Our target was L-rhamnose mutarotase from Rhizobiaceae, with this sequence: MGSTKAFLLRIRQGKIAEYKRRHAQIWPEMVEALEQLGYRHYDIFVHEDSGCVFGHVLIDSTVTGQADHPTILRWRAYMADVLEMDGDLPVQEALEKVFALSHHV

We started from this 83-residue minibinder: NNNEKLSEEEYEEVKIKLKELAKKIVEEYGDLKLSKIYLIATKYGSEVLEDDYGIENPEYPDELMRALFEYVDEFIAEKEANQ

The site combined a largely nonpolar patch, including the target's Trp27, Leu73, Ala77 and Tyr78, with charged neighbours such as Arg21, Glu29, Arg74, Asp81 and Asp88. The binder faced it with its second and third helices. All structures and binding effects were computed, and none was measured. Each mutant was compared with its parent, the best design up to that point.

When lysine 36 to arginine was introduced into the binder's second helix, predicted binding was essentially unchanged. Lysine had rested against the target's Asp88, and arginine added a salt bridge to it. The charges matched, but that brought no clear advantage, so the parent stayed.

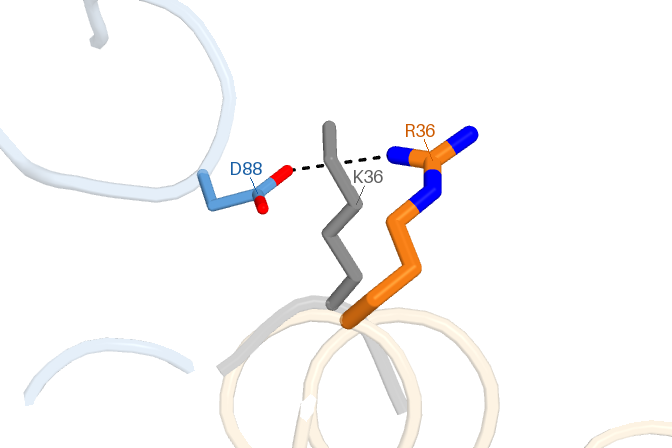
Lysine 36 to arginine beside the target's Asp88, with the old side chain in gray, the new one in orange and the target in blue. These views use one predicted model apiece and draw its polar contacts as dashes; the text goes by what most predictions agree on, which may be fewer bonds.

The effect of lysine 33 to alanine, leucine 39 to phenylalanine and arginine 66 to alanine on predicted binding was strongly negative, and the mutant could not be placed reliably. In the parent, loop residue Lys33 had grazed the target's Asp88, Leu39 had leaned on it, and Arg66, in the third helix, had lain against the target's Trp27 while pairing with Glu29. Lost arginine contacts or crowding by phenylalanine could have been responsible.

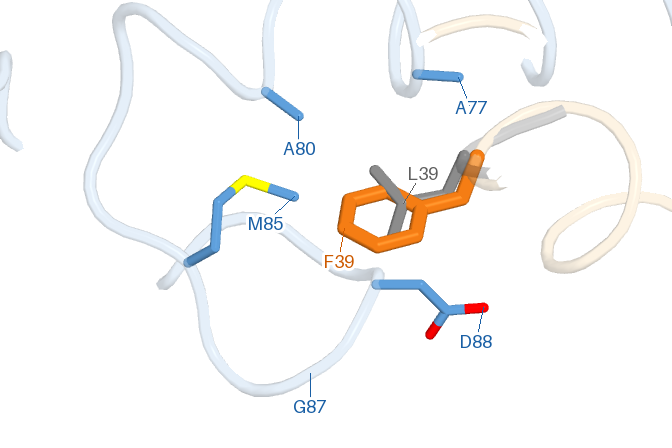
Leucine 39 to phenylalanine, with the target's Ala77, Ala80, Met85, Gly87 and Asp88.

The mutant with lysine 33 to glycine, leucine 34 to methionine and proline 58 to alanine seemed, in the prediction, to bind about as strongly as the parent, which was retained. Position 34 loosened its hold on the target's Pro70 and Leu73, as did position 58 on Glu18 and Arg21. New contacts elsewhere, including a salt bridge from Lys36 to the target's Asp88, may have compensated.

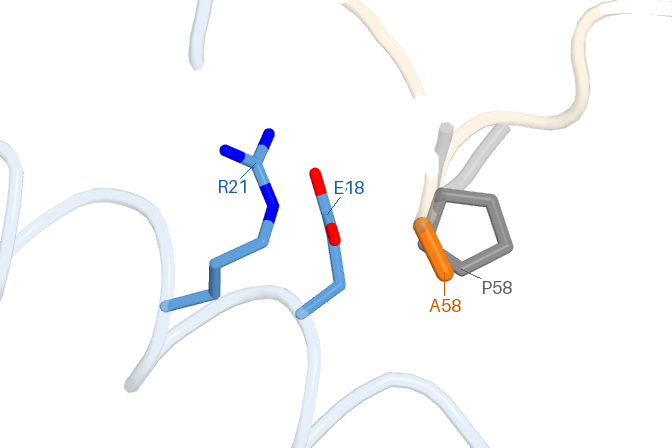
Proline 58 to alanine, near the target's Glu18 and Arg21.

When lysine 36 to phenylalanine, leucine 39 to histidine and phenylalanine 69 to methionine went in together, modelled binding weakened greatly. The first two positions had met the target's Asp88, while Phe69, in the third helix, had nestled among the target's Trp27, Arg74 and Tyr78. Losing that ring was a plausible cause, but there was no dependable complex to inspect.

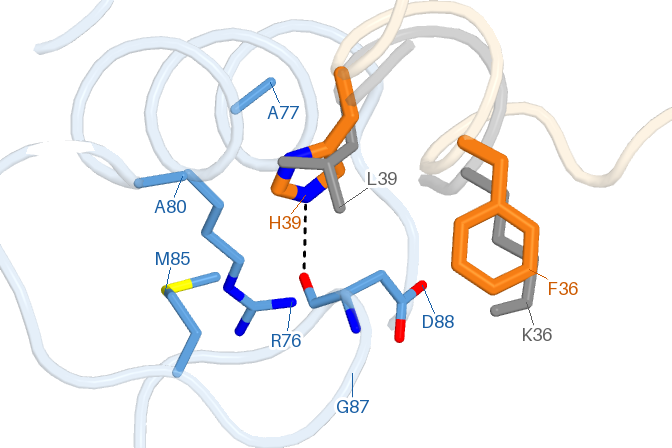
Leucine 39 to histidine and lysine 36 to phenylalanine, with target residues including Ala77 and Asp88.

The effect of serine 46 to lysine on predicted binding was positive, and this mutant became the parent. The serine, in the second helix, had made no lasting contact. The longer lysine reached the target's Asp81 and formed a salt bridge, apparently outweighing both its closeness to the target's positive Arg22 and the loss of the binder's Asn57 hydrogen bond to Asp81.

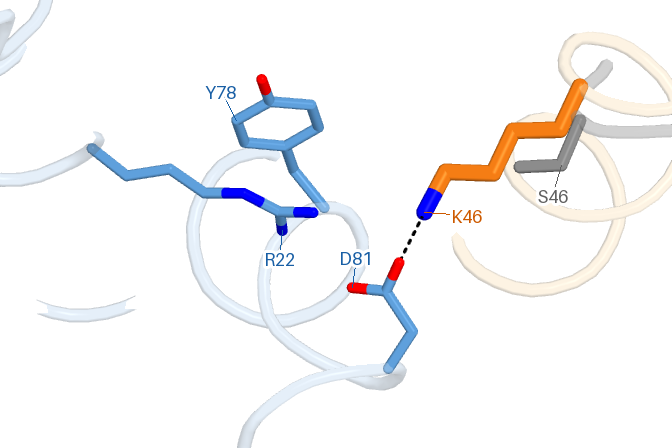
Serine 46 to lysine, with the target's Arg22, Tyr78 and Asp81.

With leucine 34 to methionine, arginine 66 to valine and phenylalanine 69 to alanine, the mutant was predicted to bind far less strongly than the parent, and found no convincing position on the target. Met34 had been tolerated in another combination, so suspicion fell on the removal of Arg66 and Phe69, both of which had covered the target's Trp27.

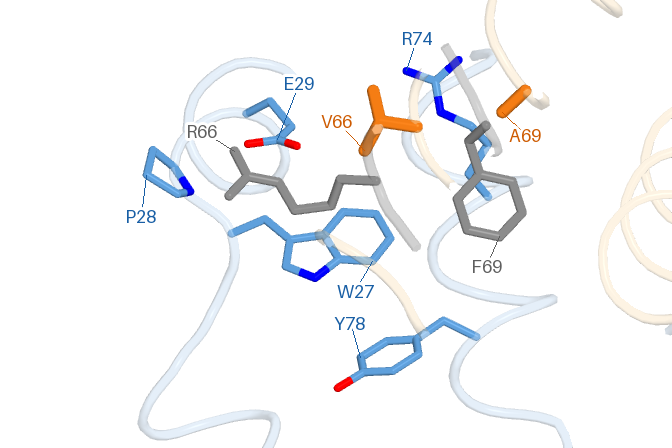
Arginine 66 to valine and phenylalanine 69 to alanine, with the target's Trp27, Pro28, Glu29, Arg74 and Tyr78.

When threonine 42 to alanine was introduced, predicted binding improved, and the substitution was kept. From the second helix, threonine had touched the target's Ala77 and Tyr78. Alanine touched only Ala77, which the binder's Phe69 now reached too. A smaller, nonpolar side chain may have let the surfaces settle together more comfortably.

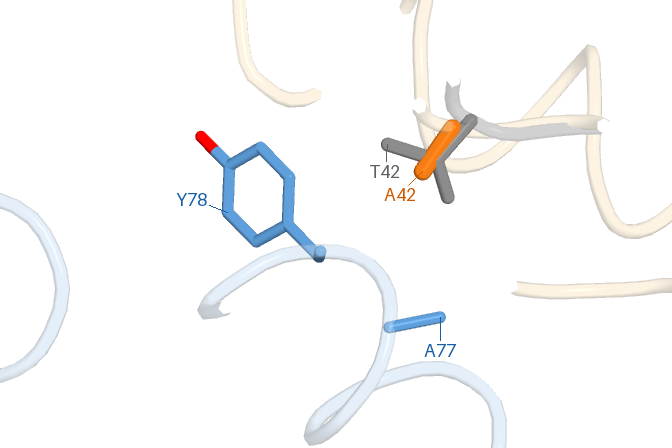
Threonine 42 to alanine, beside the target's Ala77 and Tyr78.

The computed effect of lysine 36 to tryptophan, proline 58 to glycine and phenylalanine 69 to glutamine was strongly negative. Tryptophan lay against the target's Gly87 and Asp88, and glycine lost proline's contact with Glu18. Glutamine hydrogen-bonded to the target's Arg74 backbone but gave up Trp27, Ala77 and Tyr78, suggesting that a polar contact was a poor exchange for aromatic packing.

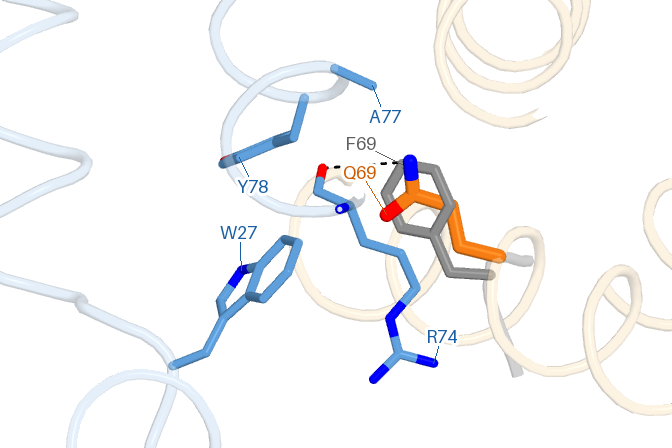
Phenylalanine 69 to glutamine, among the target's Trp27, Arg74, Ala77 and Tyr78.

The phenylalanine 69 to tyrosine mutant appeared, by calculation, to bind far less strongly than the parent. Its ring still met the target's Trp27, Arg74 and Tyr78, and it gained a hydrogen bond to the Tyr78 backbone while losing Ala77. The only chemical difference was a hydroxyl, so this pocket probably lacked room for it, or made shedding its water too costly.

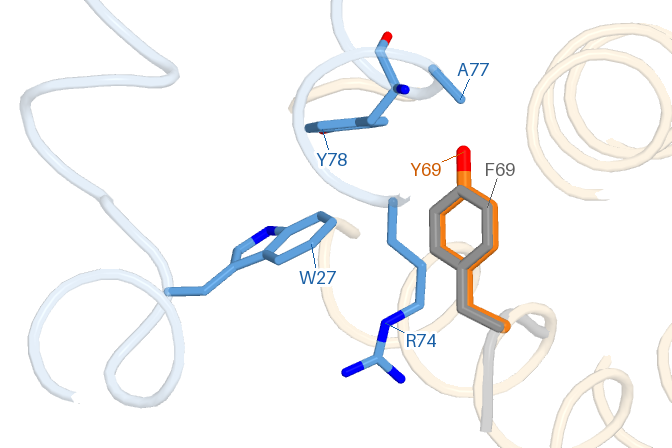
Phenylalanine 69 to tyrosine, among the target's Trp27, Arg74, Ala77 and Tyr78.

When tyrosine 38 to glutamine, leucine 39 to asparagine and aspartate 62 to glutamate were combined, predicted binding fell sharply, leaving no trustworthy arrangement. Tyr38 had covered the target's Pro70, Leu73 and Arg74, Leu39 its Ala77 and Asp88, and Asp62 had bonded with its Arg21 and Tyr78. The amides likely stripped the second helix of useful nonpolar surface.

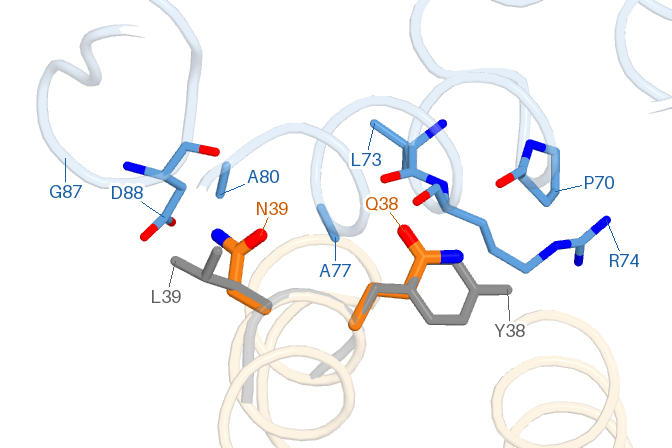
Tyrosine 38 to glutamine and leucine 39 to asparagine, overlaid on the parent's pose, with target residues including Leu73, Arg74, Ala77 and Asp88.

The effect of glutamate 8 to lysine, lysine 17 to arginine and tyrosine 60 to aspartate on modelled binding was neutral, and the parent stood. Positions 8 and 17, in the first helix, did not engage the target before or after. Tyr60 had only brushed the target's Arg21, so there was presumably little to lose.

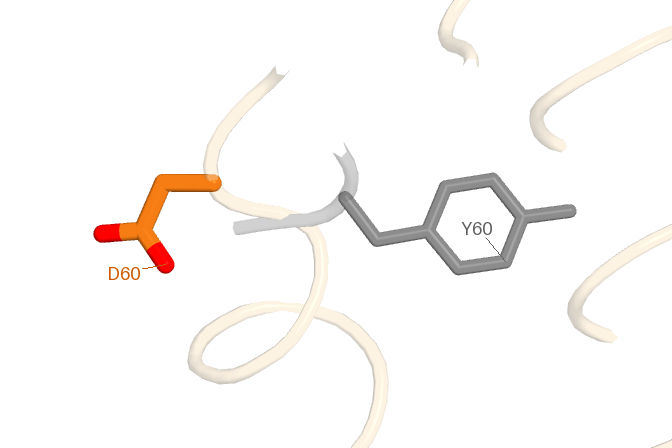
Tyrosine 60 to aspartate, with the old binder overlaid on the new pose and no target residue near enough to draw.

With proline 61 to tyrosine, glutamate 70 to aspartate and glutamate 80 to lysine, the mutant was predicted to bind more strongly, and it became the parent. None of these third-helix positions had held a consistent contact. Now Tyr61 lay against the target's Tyr78 and Asp70 formed a salt bridge with its Arg74, while Lys80 stayed unengaged. Either new contact could have contributed.

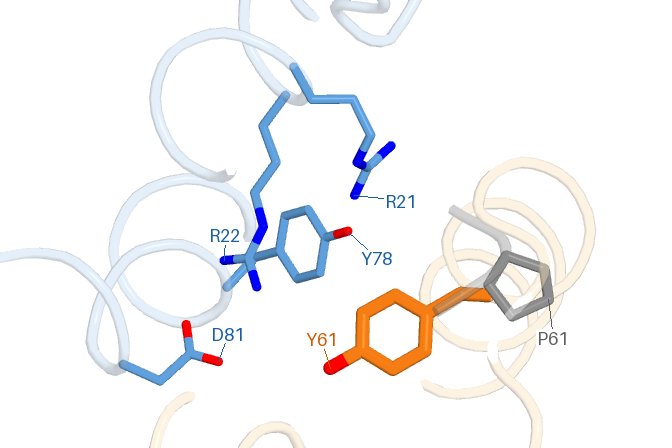
Proline 61 to tyrosine, with the target's Arg21, Arg22, Tyr78 and Asp81.

When lysine 36 to arginine, glutamate 56 to lysine and aspartate 62 to glutamate were introduced, predicted binding hardly moved, and none was kept. Loop position 56 stayed out of the interface. The other substitutions preserved their charges and their salt bridges, to the target's Asp88 and Arg21 respectively, which probably explained the result.

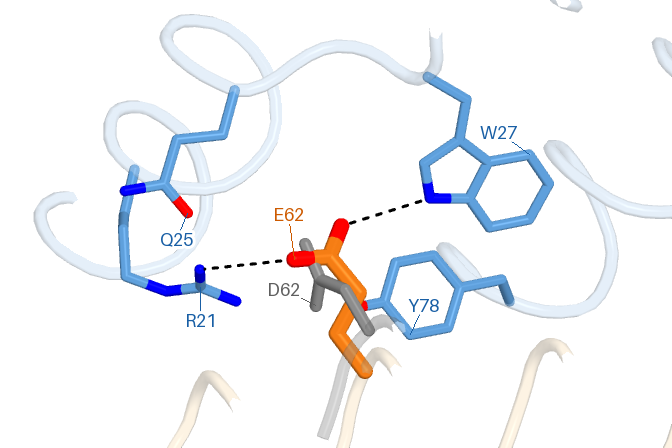
Aspartate 62 to glutamate, with the target's Arg21, Gln25, Trp27 and Tyr78.

The effect of serine 35 to leucine, lysine 36 to glutamine and aspartate 62 to serine on computed binding was positive, and all were carried forward. Leucine extended serine's contact with the target's Leu73 to include Asp88, and glutamine replaced the salt bridge to Asp88 with a hydrogen bond. Ser62 traded bonds to the target's Arg21 and Tyr78 for a hydrogen bond to Trp27. More nonpolar packing and less buried charge may both have helped.

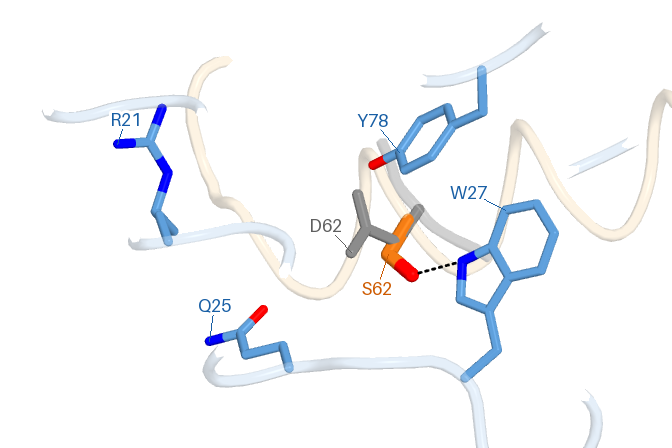
Aspartate 62 to serine, with the target's Arg21, Gln25, Trp27 and Tyr78.

The aspartate 73 to alanine mutant seemed, as modelled, to bind about as strongly as the parent, and was not adopted. This third-helix position lost its salt bridge to the target's Arg74. However, the binder's Asp70 still paired with that arginine and Tyr38 gained a hydrogen bond to it, perhaps covering the loss.

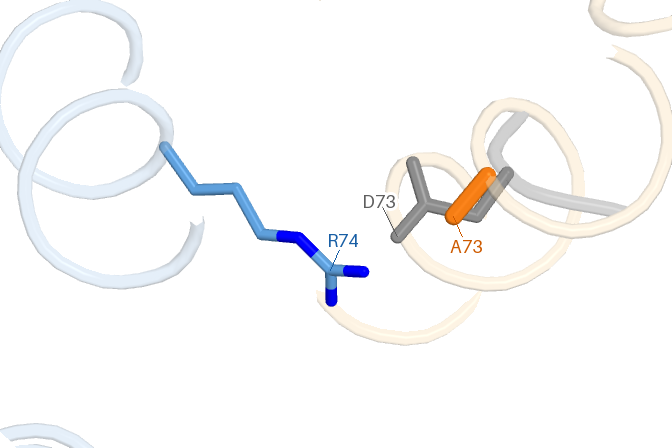
Aspartate 73 to alanine, beside the target's Arg74.

When lysine 46 to leucine was introduced, predicted binding weakened. Leucine still touched the target's Asp81, but lost the salt bridge and lysine's contacts with Tyr78, from which the binder's Tyr61 also parted. With both serine and leucine ranking below lysine, the positive charge seemed to be what this position offered.

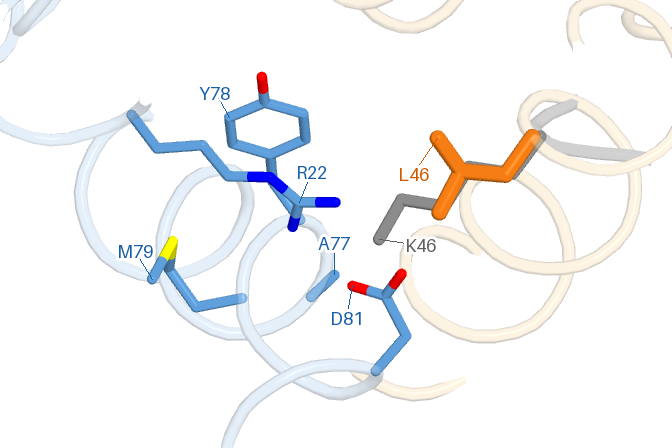
Lysine 46 to leucine, with the target's Arg22, Ala77, Tyr78, Met79 and Asp81.

The predicted effect of glutamine 36 to glutamate, aspartate 70 to threonine and aspartate 73 to lysine was strongly negative. Glu36 put a negative charge beside the target's Asp88, Lys73 put a positive one beside its Arg74, and the salt bridges to that arginine disappeared. Repulsion and lost pairing probably acted together.

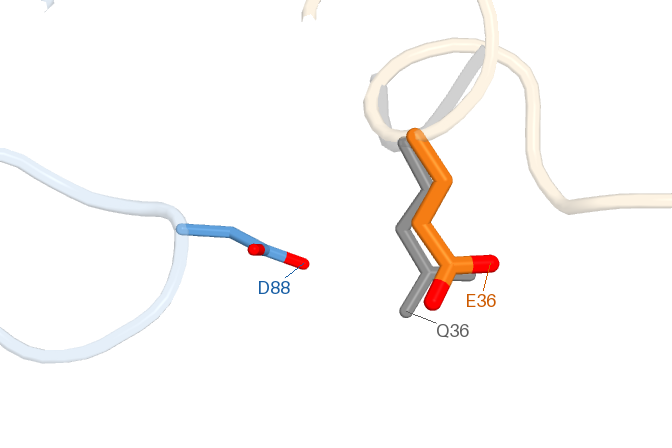
Glutamine 36 to glutamate, beside the target's Asp88.

The proline 58 to glutamine mutant was expected to bind about as strongly as the parent, which remained in place. Proline, early in the third helix, had rested on the target's Arg21, whereas glutamine found no stable partner. That contact was apparently dispensable.

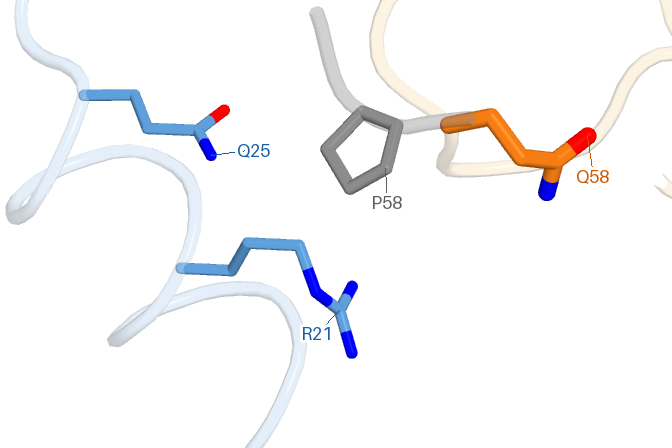
Proline 58 to glutamine, with the target's Arg21 and Gln25.

When leucine 35 to histidine, tyrosine 38 to glutamate and phenylalanine 69 to tyrosine were introduced, modelled binding weakened greatly. Histidine hydrogen-bonded to the target's backbone at Leu73 and Asp88, and glutamate paired with Arg74 but left Leu73. Tyr69 lost the target's Ala77 and Tyr78. That tyrosine had been very costly alone, so it might have explained much of the drop, and the new polar contacts did not rescue the mutant.

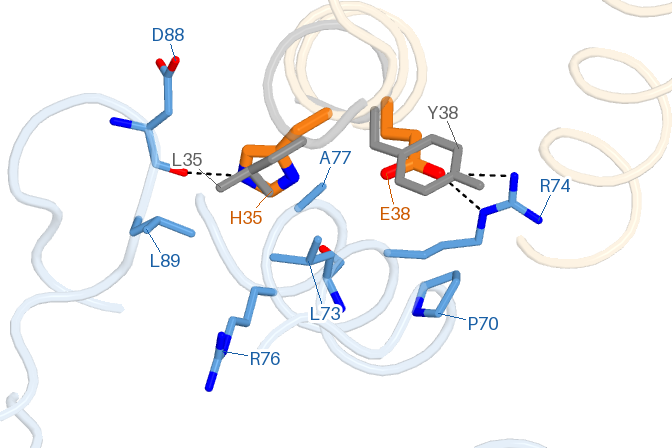
Leucine 35 to histidine and tyrosine 38 to glutamate, with target residues including Leu73, Arg74, Ala77, Asp88 and Leu89.

The best design therefore carried Leu35, Gln36, Ala42, Lys46, Tyr61, Ser62, Asp70 and Lys80, and its predicted binding was far better than at the start. This was its sequence: NNNEKLSEEEYEEVKIKLKELAKKIVEEYGDLKLLQIYLIAAKYGKEVLEDDYGIENPEYYSELMRALFDYVDEFIAEKKANQ

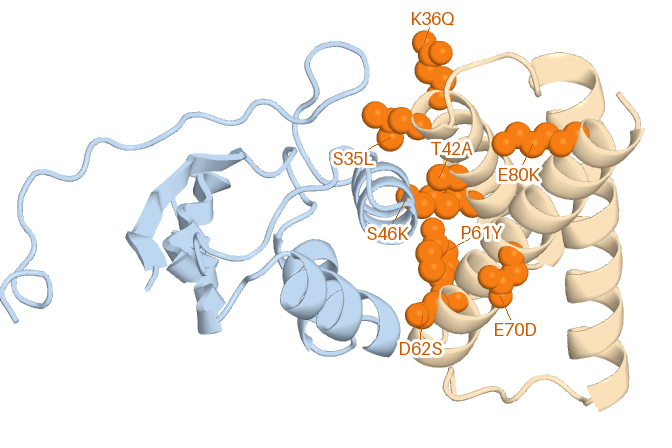
The whole final complex, with the target in pale blue, the binder in pale orange and side chains that differ from the start as orange spheres.

So what did this target want from a binder? Most clearly, the predictions favored phenylalanine at position 69, among the target's Trp27, Arg74, Ala77 and Tyr78. Single substitutions also supported a small alanine at 42, opposite the target's Ala77, and a lysine at 46 to reach its Asp81.

On the less direct evidence of combined substitutions, they favored Leu35, Tyr38 and Leu39 over the target's Leu73 and Ala77, Tyr61 against its Tyr78, and Arg66 across its Trp27 and Glu29. Neutral hydrogen-bonding side chains suited positions 36 and 62, and an acid suited the target's Arg74, although Asp73 was expendable with Asp70 present.

The predictions argued against replacing Phe69, even with tyrosine, against making the second helix's packing face more polar, and against setting like charges beside the target's Arg74 and Asp88. An extra hydrogen bond or salt bridge was no guarantee of better predicted binding, especially when it came at the expense of nonpolar packing.